Interviewer: How does a nanobody grip a site where greasy side chains lie beside charged ones? The target is a DUF370 domain-containing protein from a Candidatus Fermentithermobacillaceae bacterium.

Its sequence is: MAPWIPLDSGHVIHEGDIVAVIDWTQGKASRANRELVSYARAHGFLIEEGNDPKSLVLTRDKVFLLRASTRSIRKKMDRT

The starting nanobody is: EVQLVESGGGLVQAGGSLRLSCVASGITDGGPWMAWYRQPPGNERDWVATIVVSAKFYADSVKGRFTVSRDNAKNTLYLQMNSLEPEDTATYYCWDFLRKIWGQGTLVTVSS

Predicted starting complex, target first:
Amino acid sequence: MAPWIPLDSGHVIHEGDIVAVIDWTQGKASRANRELVSYARAHGFLIEEGNDPKSLVLTRDKVFLLRASTRSIRKKMDRT
Amino acid sequence: EVQLVESGGGLVQAGGSLRLSCVASGITDGGPWMAWYRQPPGNERDWVATIVVSAKFYADSVKGRFTVSRDNAKNTLYLQMNSLEPEDTATYYCWDFLRKIWGQGTLVTVSS
């Protein structure tokens, strides 16, 4: 059974759907990462958690901007 | 009808290289969000690499060896596979995020 990662917004992310976890505090300086977010927002695939996200999580069908740090998310993914 | 067509698979010795291609049939452009997956014999499909616009992501098992890229002029997704290992043996599939379609797959066999 794949564990769930609950979000502050009430959404959940299934760990098995995660493709990538990116530090957004540093990553928003990357043009490629900003283009990814712009694309996802324009097409309705972006889920944003608050106004100051710290991480970006890419899944098979959505992009999440989360308040949780990448370290916190990776710890949740390592649990059984 | 839209189809993704993979090509470039084959038999290669360990340490060798292959480049896979994926082109959309029946349309002139693919989505900017595409991925490569692979299915080893008798196993489920595993994620390999994803490209979203210009951002690229890789599974840990292939980082440093595989490169995903897109030629916008040719509307073609590529997977450059270097330093191949027997564990890379699988049928490789491309996937289009927006259209939610899979290609037919191309077989890669890496012999020791």

Designer: It must cover hydrocarbon without stranding charges. Target helices supply R31, A32, E35, L36, Y39 and H43, strands supply V19, A20, I22, L58, K62 and V63, and loops supply F45, R60 and D61. The binder meets them mainly with W33 in CDR1, positions 52 to 57 in CDR2, and F97 and L98 in CDR3. Numbering is sequential along each chain, without an antibody scheme. Every structure and outcome here is computed, not measured.

Interviewer: True or false: the binder replacement S54W strengthens predicted binding.

Designer: False; predicted binding gets much weaker. The binder's S54 hydrogen-bonds to the target's E35, and the mutant has no reliable pose. Trading a small hydroxyl for a bulky indole may sacrifice that bond without a compensating fit. The starting design remains the current lead.

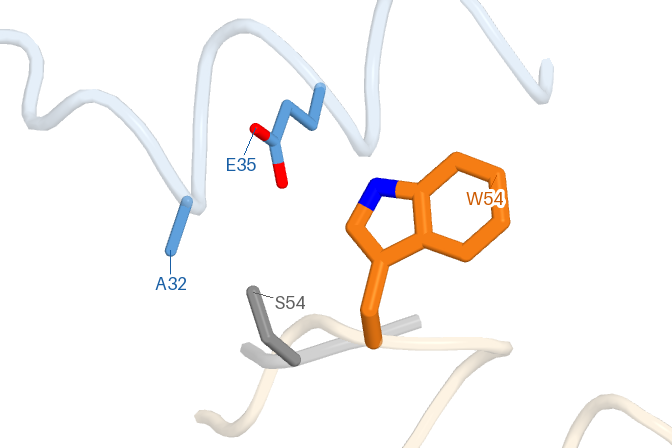
S54W near target A32 and E35, with the old side chain gray, the new one orange and target residues blue. Throughout, dashed lines are the polar contacts of just the one model drawn; a bond that most other predictions lack is treated as absent in the text.

Interviewer: Would T50R, V52A, V53A and L98V together be a step backward?

Designer: Yes, predicted binding worsens sharply, and the pose becomes uncertain. In the current lead, V52 lies against target L36 and L58, V53 against E35 and Y39, and L98 against Y39 and F45. Shrinking them plausibly removes packing, while R50 brings charge near the target's hydrophobic V19 and L58. No single replacement can be blamed.

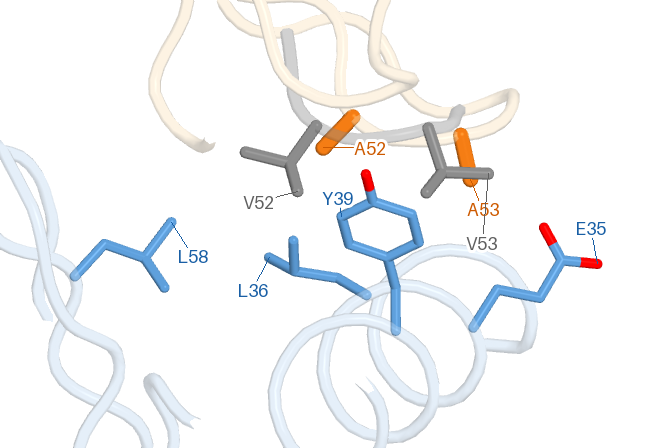
V52A and V53A with target E35, L36, Y39 and L58.

Interviewer: How should the F57V, F97W mutant rank against the current lead?

Designer: Below it, in the prediction, with no dependable pose. Binder F57 covers target A20, I22, L36 and L58, which valine probably cannot span. F97 rests on target F45, R60 and D61, and tryptophan's effect there cannot be separated out.

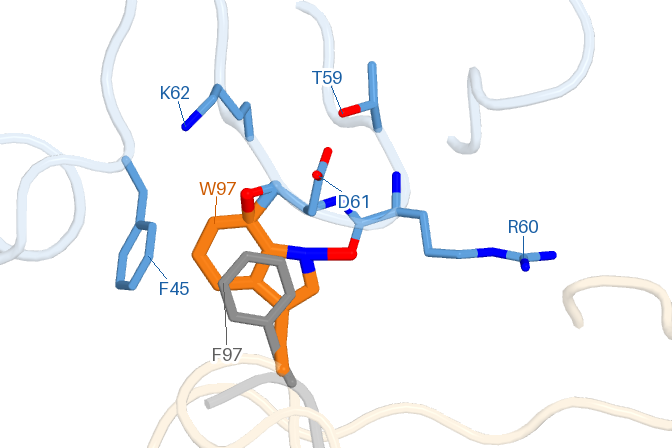
F97W with target F45, T59, R60, D61 and K62.

Interviewer: Explain whether W95D with L98P gains or loses predicted affinity.

Designer: It gains predicted affinity and becomes the current lead. Binder W95 has no consistent target contact, whereas D95 forms a salt bridge with target R60. P98 gives up leucine's steady packing on target Y39 and F45. The charge pair may outweigh that loss, though the replacements come together.

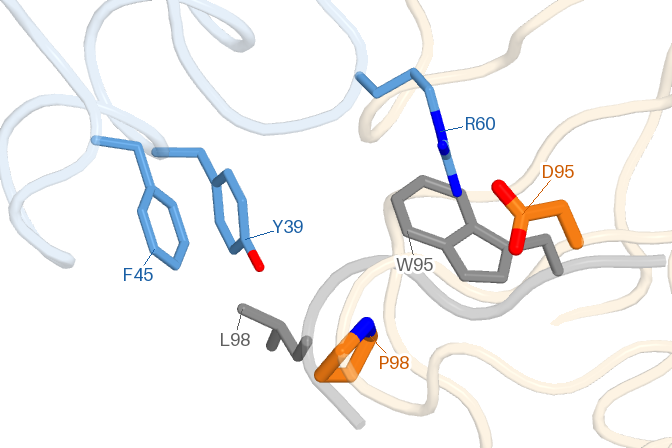
L98P and W95D with target Y39, F45 and R60.

Interviewer: Were the binder to carry P32K, S54D, A55P and D95M, how would it fare?

Designer: Likely far worse than the current lead, with no convincing pose. Methionine cannot keep the salt bridge to target R60, and D54 puts an acid where serine bonds to the acidic E35. P32 against target Y39 and A55 against A32 and L36 also change, so several causes are possible.

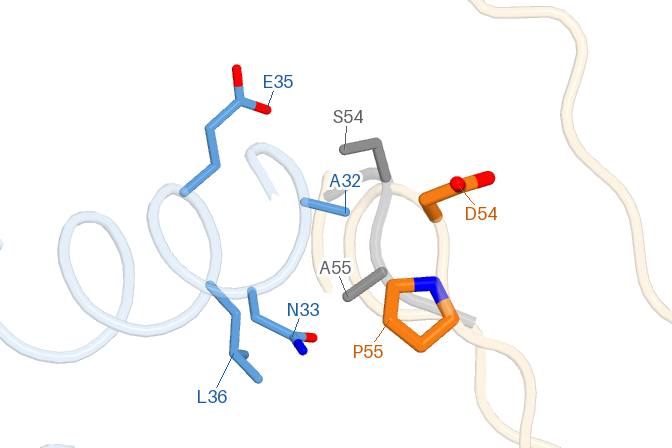
A55P and S54D with target A32, N33, E35 and L36.

Interviewer: Is predicted binding lower or higher after A55V alone?

Designer: Lower. Valine touches target A32 and L36 just as alanine does, but the neighboring binder S54 loses its hydrogen bond to E35. The branched side chain may nudge the loop out of place. A55 stays.

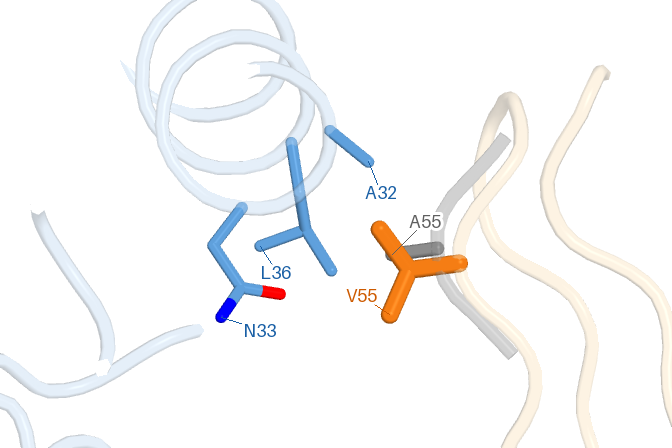
A55V with target A32, N33 and L36.

Interviewer: True or false: F97R strengthens predicted binding.

Designer: True, predicted binding improves, and this becomes the current lead. Phenylalanine lies against target F45 and D61. Arginine instead lies along target R60 and hydrogen-bonds to its backbone. That brings positive charges close together, but the bond and packing apparently outweigh the repulsion.

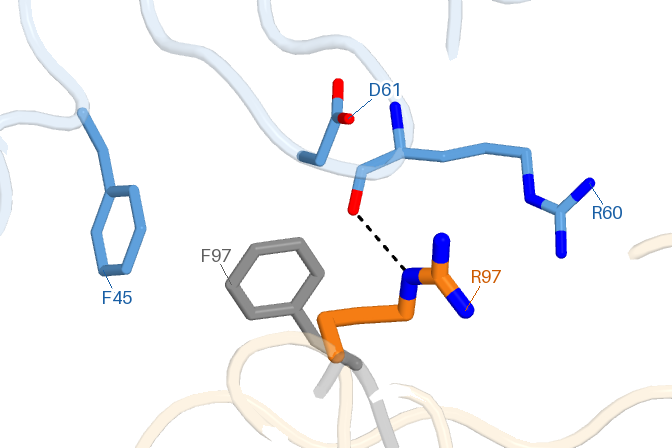
F97R with target F45, R60 and D61.

Interviewer: Would P32G, T50V, S54L and P98E be a step backward?

Designer: No, a predicted step forward, and all are carried into the current lead. V50 settles against target V19, which threonine only grazes. L54 trades the hydrogen bond to target E35 for packing on R31, A32 and E35. E98 hydrogen-bonds to target Y39 and H43, where P98 had come to rest on F45.

G32 mostly withdraws from target Y39, while the binder's W33 backbone gains a hydrogen bond to it and V52 also reaches it. Framework D46 gains a salt bridge to target R60. Meanwhile R97 moves off R60, and A55 off L36. The credit belongs to the set.

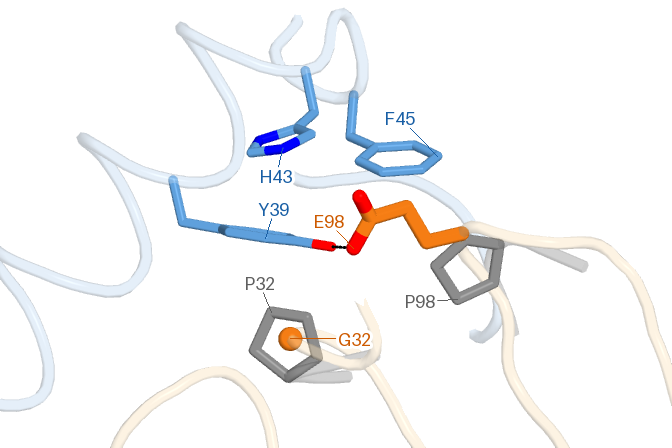
P98E and P32G with target Y39, H43 and F45.

Interviewer: How should a mutant with G32F, L54I, F57W and E98D rank?

Designer: Far below the current lead in predicted binding. F32 presses against target Y39, and the W33 backbone bond to Y39 disappears. I54 keeps only target A32, W57 misses L36, and the shorter D98 reaches Y39 but not H43. The D46 salt bridge goes too, and a new bond from W33 to the target R60 backbone apparently cannot compensate.

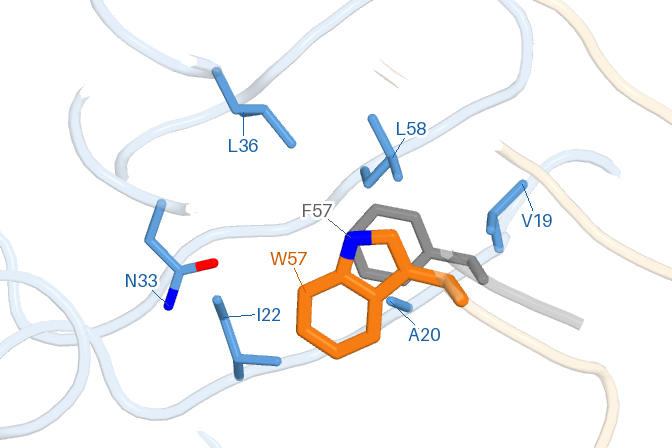
F57W with target V19, A20, I22, N33, L36 and L58.

Interviewer: Explain whether A55G with R97P gains or loses predicted affinity.

Designer: It loses a great deal of predicted affinity, and no pose is trustworthy. In the current lead, A55 only brushes target A32 and L36, and R97 touches D61. Such modest contacts hardly explain the drop. Glycine may loosen CDR2, or proline may distort CDR3.

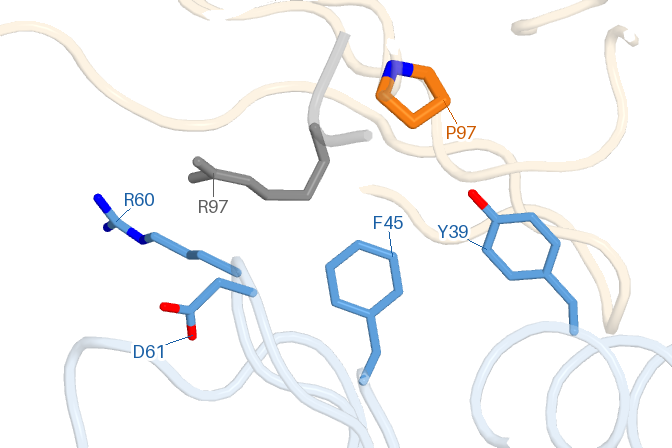
R97P, laid onto the earlier design's pose, with target Y39, F45, R60 and D61.

Interviewer: Were the binder to carry just F57V, how would it fare?

Designer: Likely far worse than the current lead. Phenylalanine spans target V19, A20, I22, L36 and L58, while valine reaches only V19 and A20. Binder A55 picks up L36, but the W33 backbone bond to Y39 and some CDR3 packing vanish. This isolates position 57 and suggests that its ring steadies the wider interface.

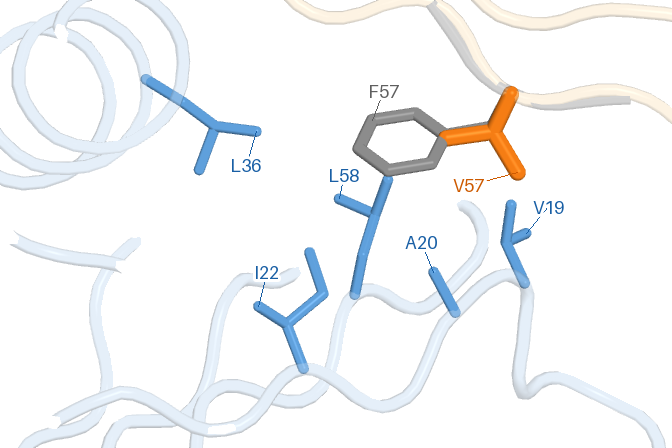
F57V with target V19, A20, I22, L36 and L58.

Interviewer: Is predicted binding lower or higher after G32S, L54I, R97P and E98D?

Designer: Much lower, with no settled pose. These alter the binder beside target Y39, the R31 to E35 stretch, D61 and H43. L54I, R97P and E98D each appear in earlier poor mutants, but always in company, so the cause stays unresolved.

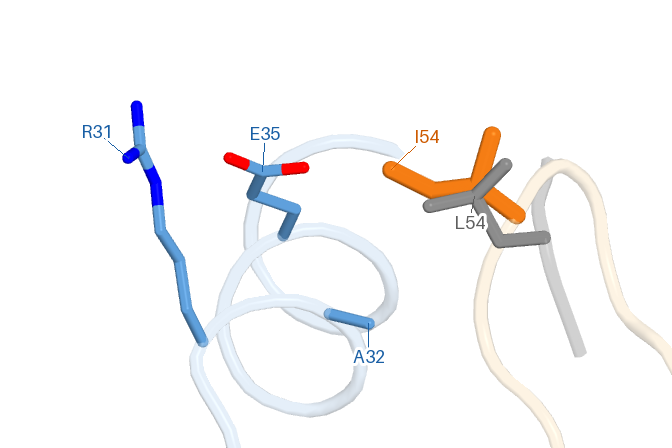
L54I with target R31, A32 and E35.

Interviewer: True or false: D95W, restoring the original residue, strengthens predicted binding.

Designer: True, predicted binding improves, making this the current lead. By now D95 has no steady target contact, and binder D46 pairs with R60. Tryptophan makes none either, so the benefit seems indirect, perhaps through the shape of CDR3. V52 gains target L58, and R97 bonds to the D61 backbone while nearing the positive K62. E98 loses its hydrogen bond to H43.

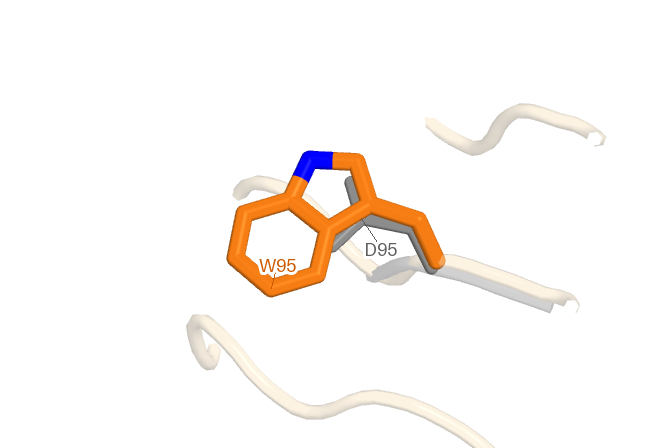
D95W, with no target residue close enough to be drawn.

Interviewer: Would L54Y be a step backward?

Designer: No, the prediction is more like standing still. Leucine lies against target R31 and A32, and tyrosine against E35 instead, seemingly an even trade. So bulk alone does not explain tryptophan's earlier poor showing, which came in a different background. L54 stays.

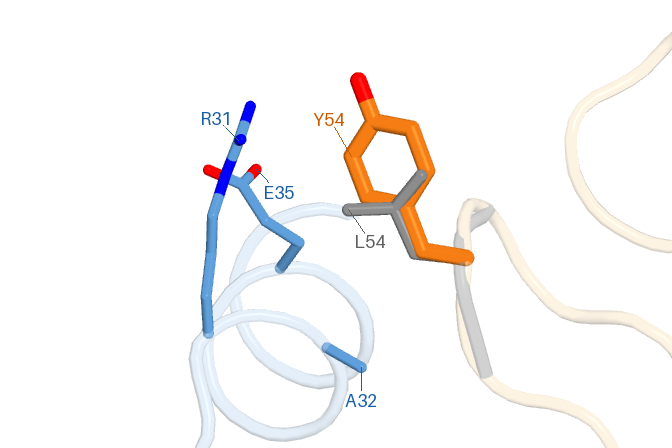
L54Y with target R31, A32 and E35.

Interviewer: How should the V53F, F57L mutant rank?

Designer: Far below the current lead in predicted binding. F53 meets the same target residues as valine, E35 and Y39, but L57 only skims the hydrophobic patch. New contacts appear elsewhere, yet the W33 backbone bond, the D46 salt bridge and V50's packing go. Losing the ring at 57 is a plausible cause, though F53 may contribute.

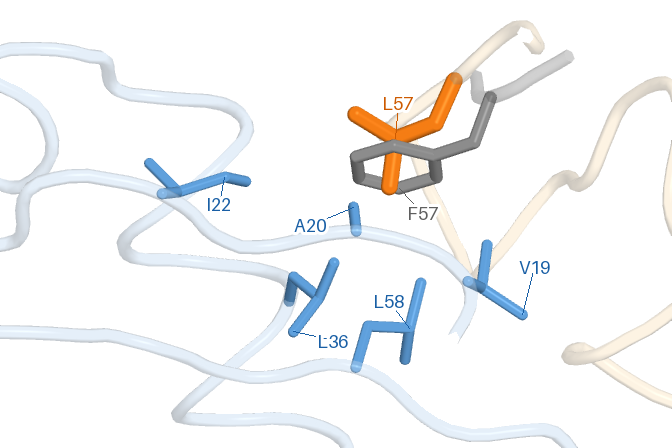
F57L with target V19, A20, I22, L36 and L58.

Interviewer: Explain whether W33I with A55G gains or loses predicted affinity.

Designer: It loses predicted affinity heavily and has no credible pose. Binder W33 sits among target Y39, F45, L58, V63 and the stretch from R60 to K62, a space isoleucine is unlikely to fill. Glycine also removes the methyl that meets target A32, so tryptophan's share remains an inference.

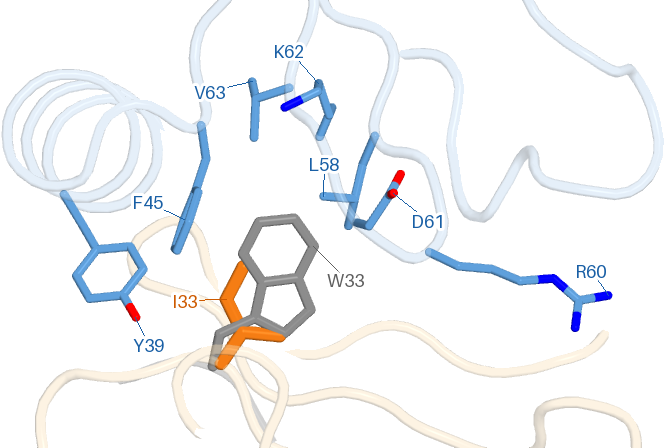
W33I, laid onto the earlier design's pose, with target Y39, F45, L58, R60, D61, K62 and V63.

Interviewer: Were the binder to carry G32I, how would it fare?

Designer: Likely worse than the current lead. Isoleucine adds packing on target Y39, but the W33 backbone bond to Y39 is lost, as in the mutant containing G32F. L54 also leaves target R31, and E98 leaves H43. Glycine probably gives the backbone the room or flexibility to make that bond.

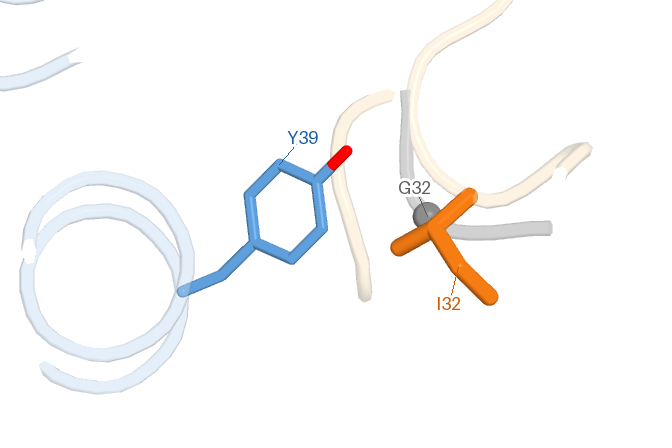
G32I with target Y39.

Interviewer: Is predicted binding lower or higher after V50T and A55V?

Designer: Lower. The more polar T50 only grazes target V19, while V55 adds L36 to its contact with A32. Binder Y37 reaches target R60, but W33 and D46 lose it, and L54 leaves R31. Valine at 55 is again unfavorable, although here T50 may share the blame.

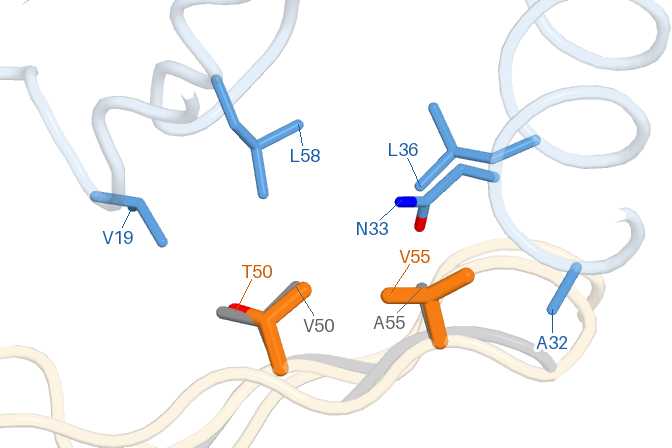
A55V and V50T with target V19, A32, N33, L36 and L58.

Interviewer: Which design comes out best overall?

Designer: The one with W95 restored, carrying P32G, T50V, S54L, F97R and L98E relative to the start. Its predicted binding is far better than the starting design's, and its modelled interface is confident.

Its sequence is: EVQLVESGGGLVQAGGSLRLSCVASGITDGGGWMAWYRQPPGNERDWVAVIVVLAKFYADSVKGRFTVSRDNAKNTLYLQMNSLEPEDTATYYCWDRERKIWGQGTLVTVSS

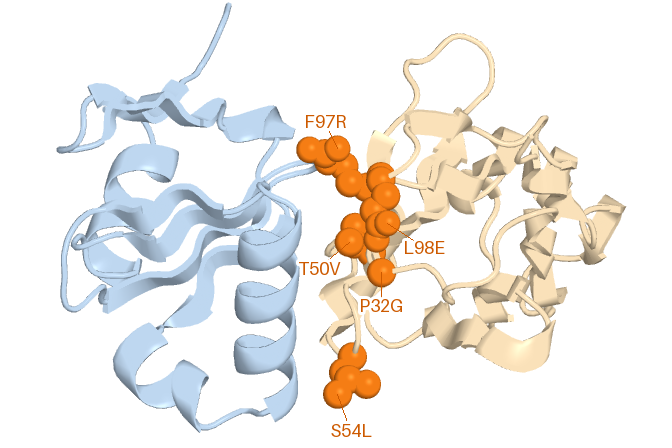
The final complex, with the target pale blue, the binder pale orange and side chains that differ from the start as orange spheres.

Interviewer: What does this target want from a binder?

Designer: The predictions favor an aromatic core: binder W33 between target Y39 and the L58 to V63 stretch, and F57 over V19, A20, I22, L36 and L58. Around it they favor modest hydrophobic side chains, namely V50 beside W47 on target V19, V52 and V53 against the helix, and a small A55. Position 54 accepts leucine or tyrosine, and glycine at 32 appears to let the W33 backbone bond to Y39.

At the polar rim, they favor binder D46 pairing with target R60, R97 reaching the D61 backbone, and E98 reaching Y39, with W95 perhaps supporting CDR3. They disfavor valine at 57 or 55 and isoleucine at 32. Less certainly, they argue against shrinking W33, other substitutes for F57, glycine at 55 and proline at 97. Added packing is best avoided when it costs a neighbor its hydrogen bond.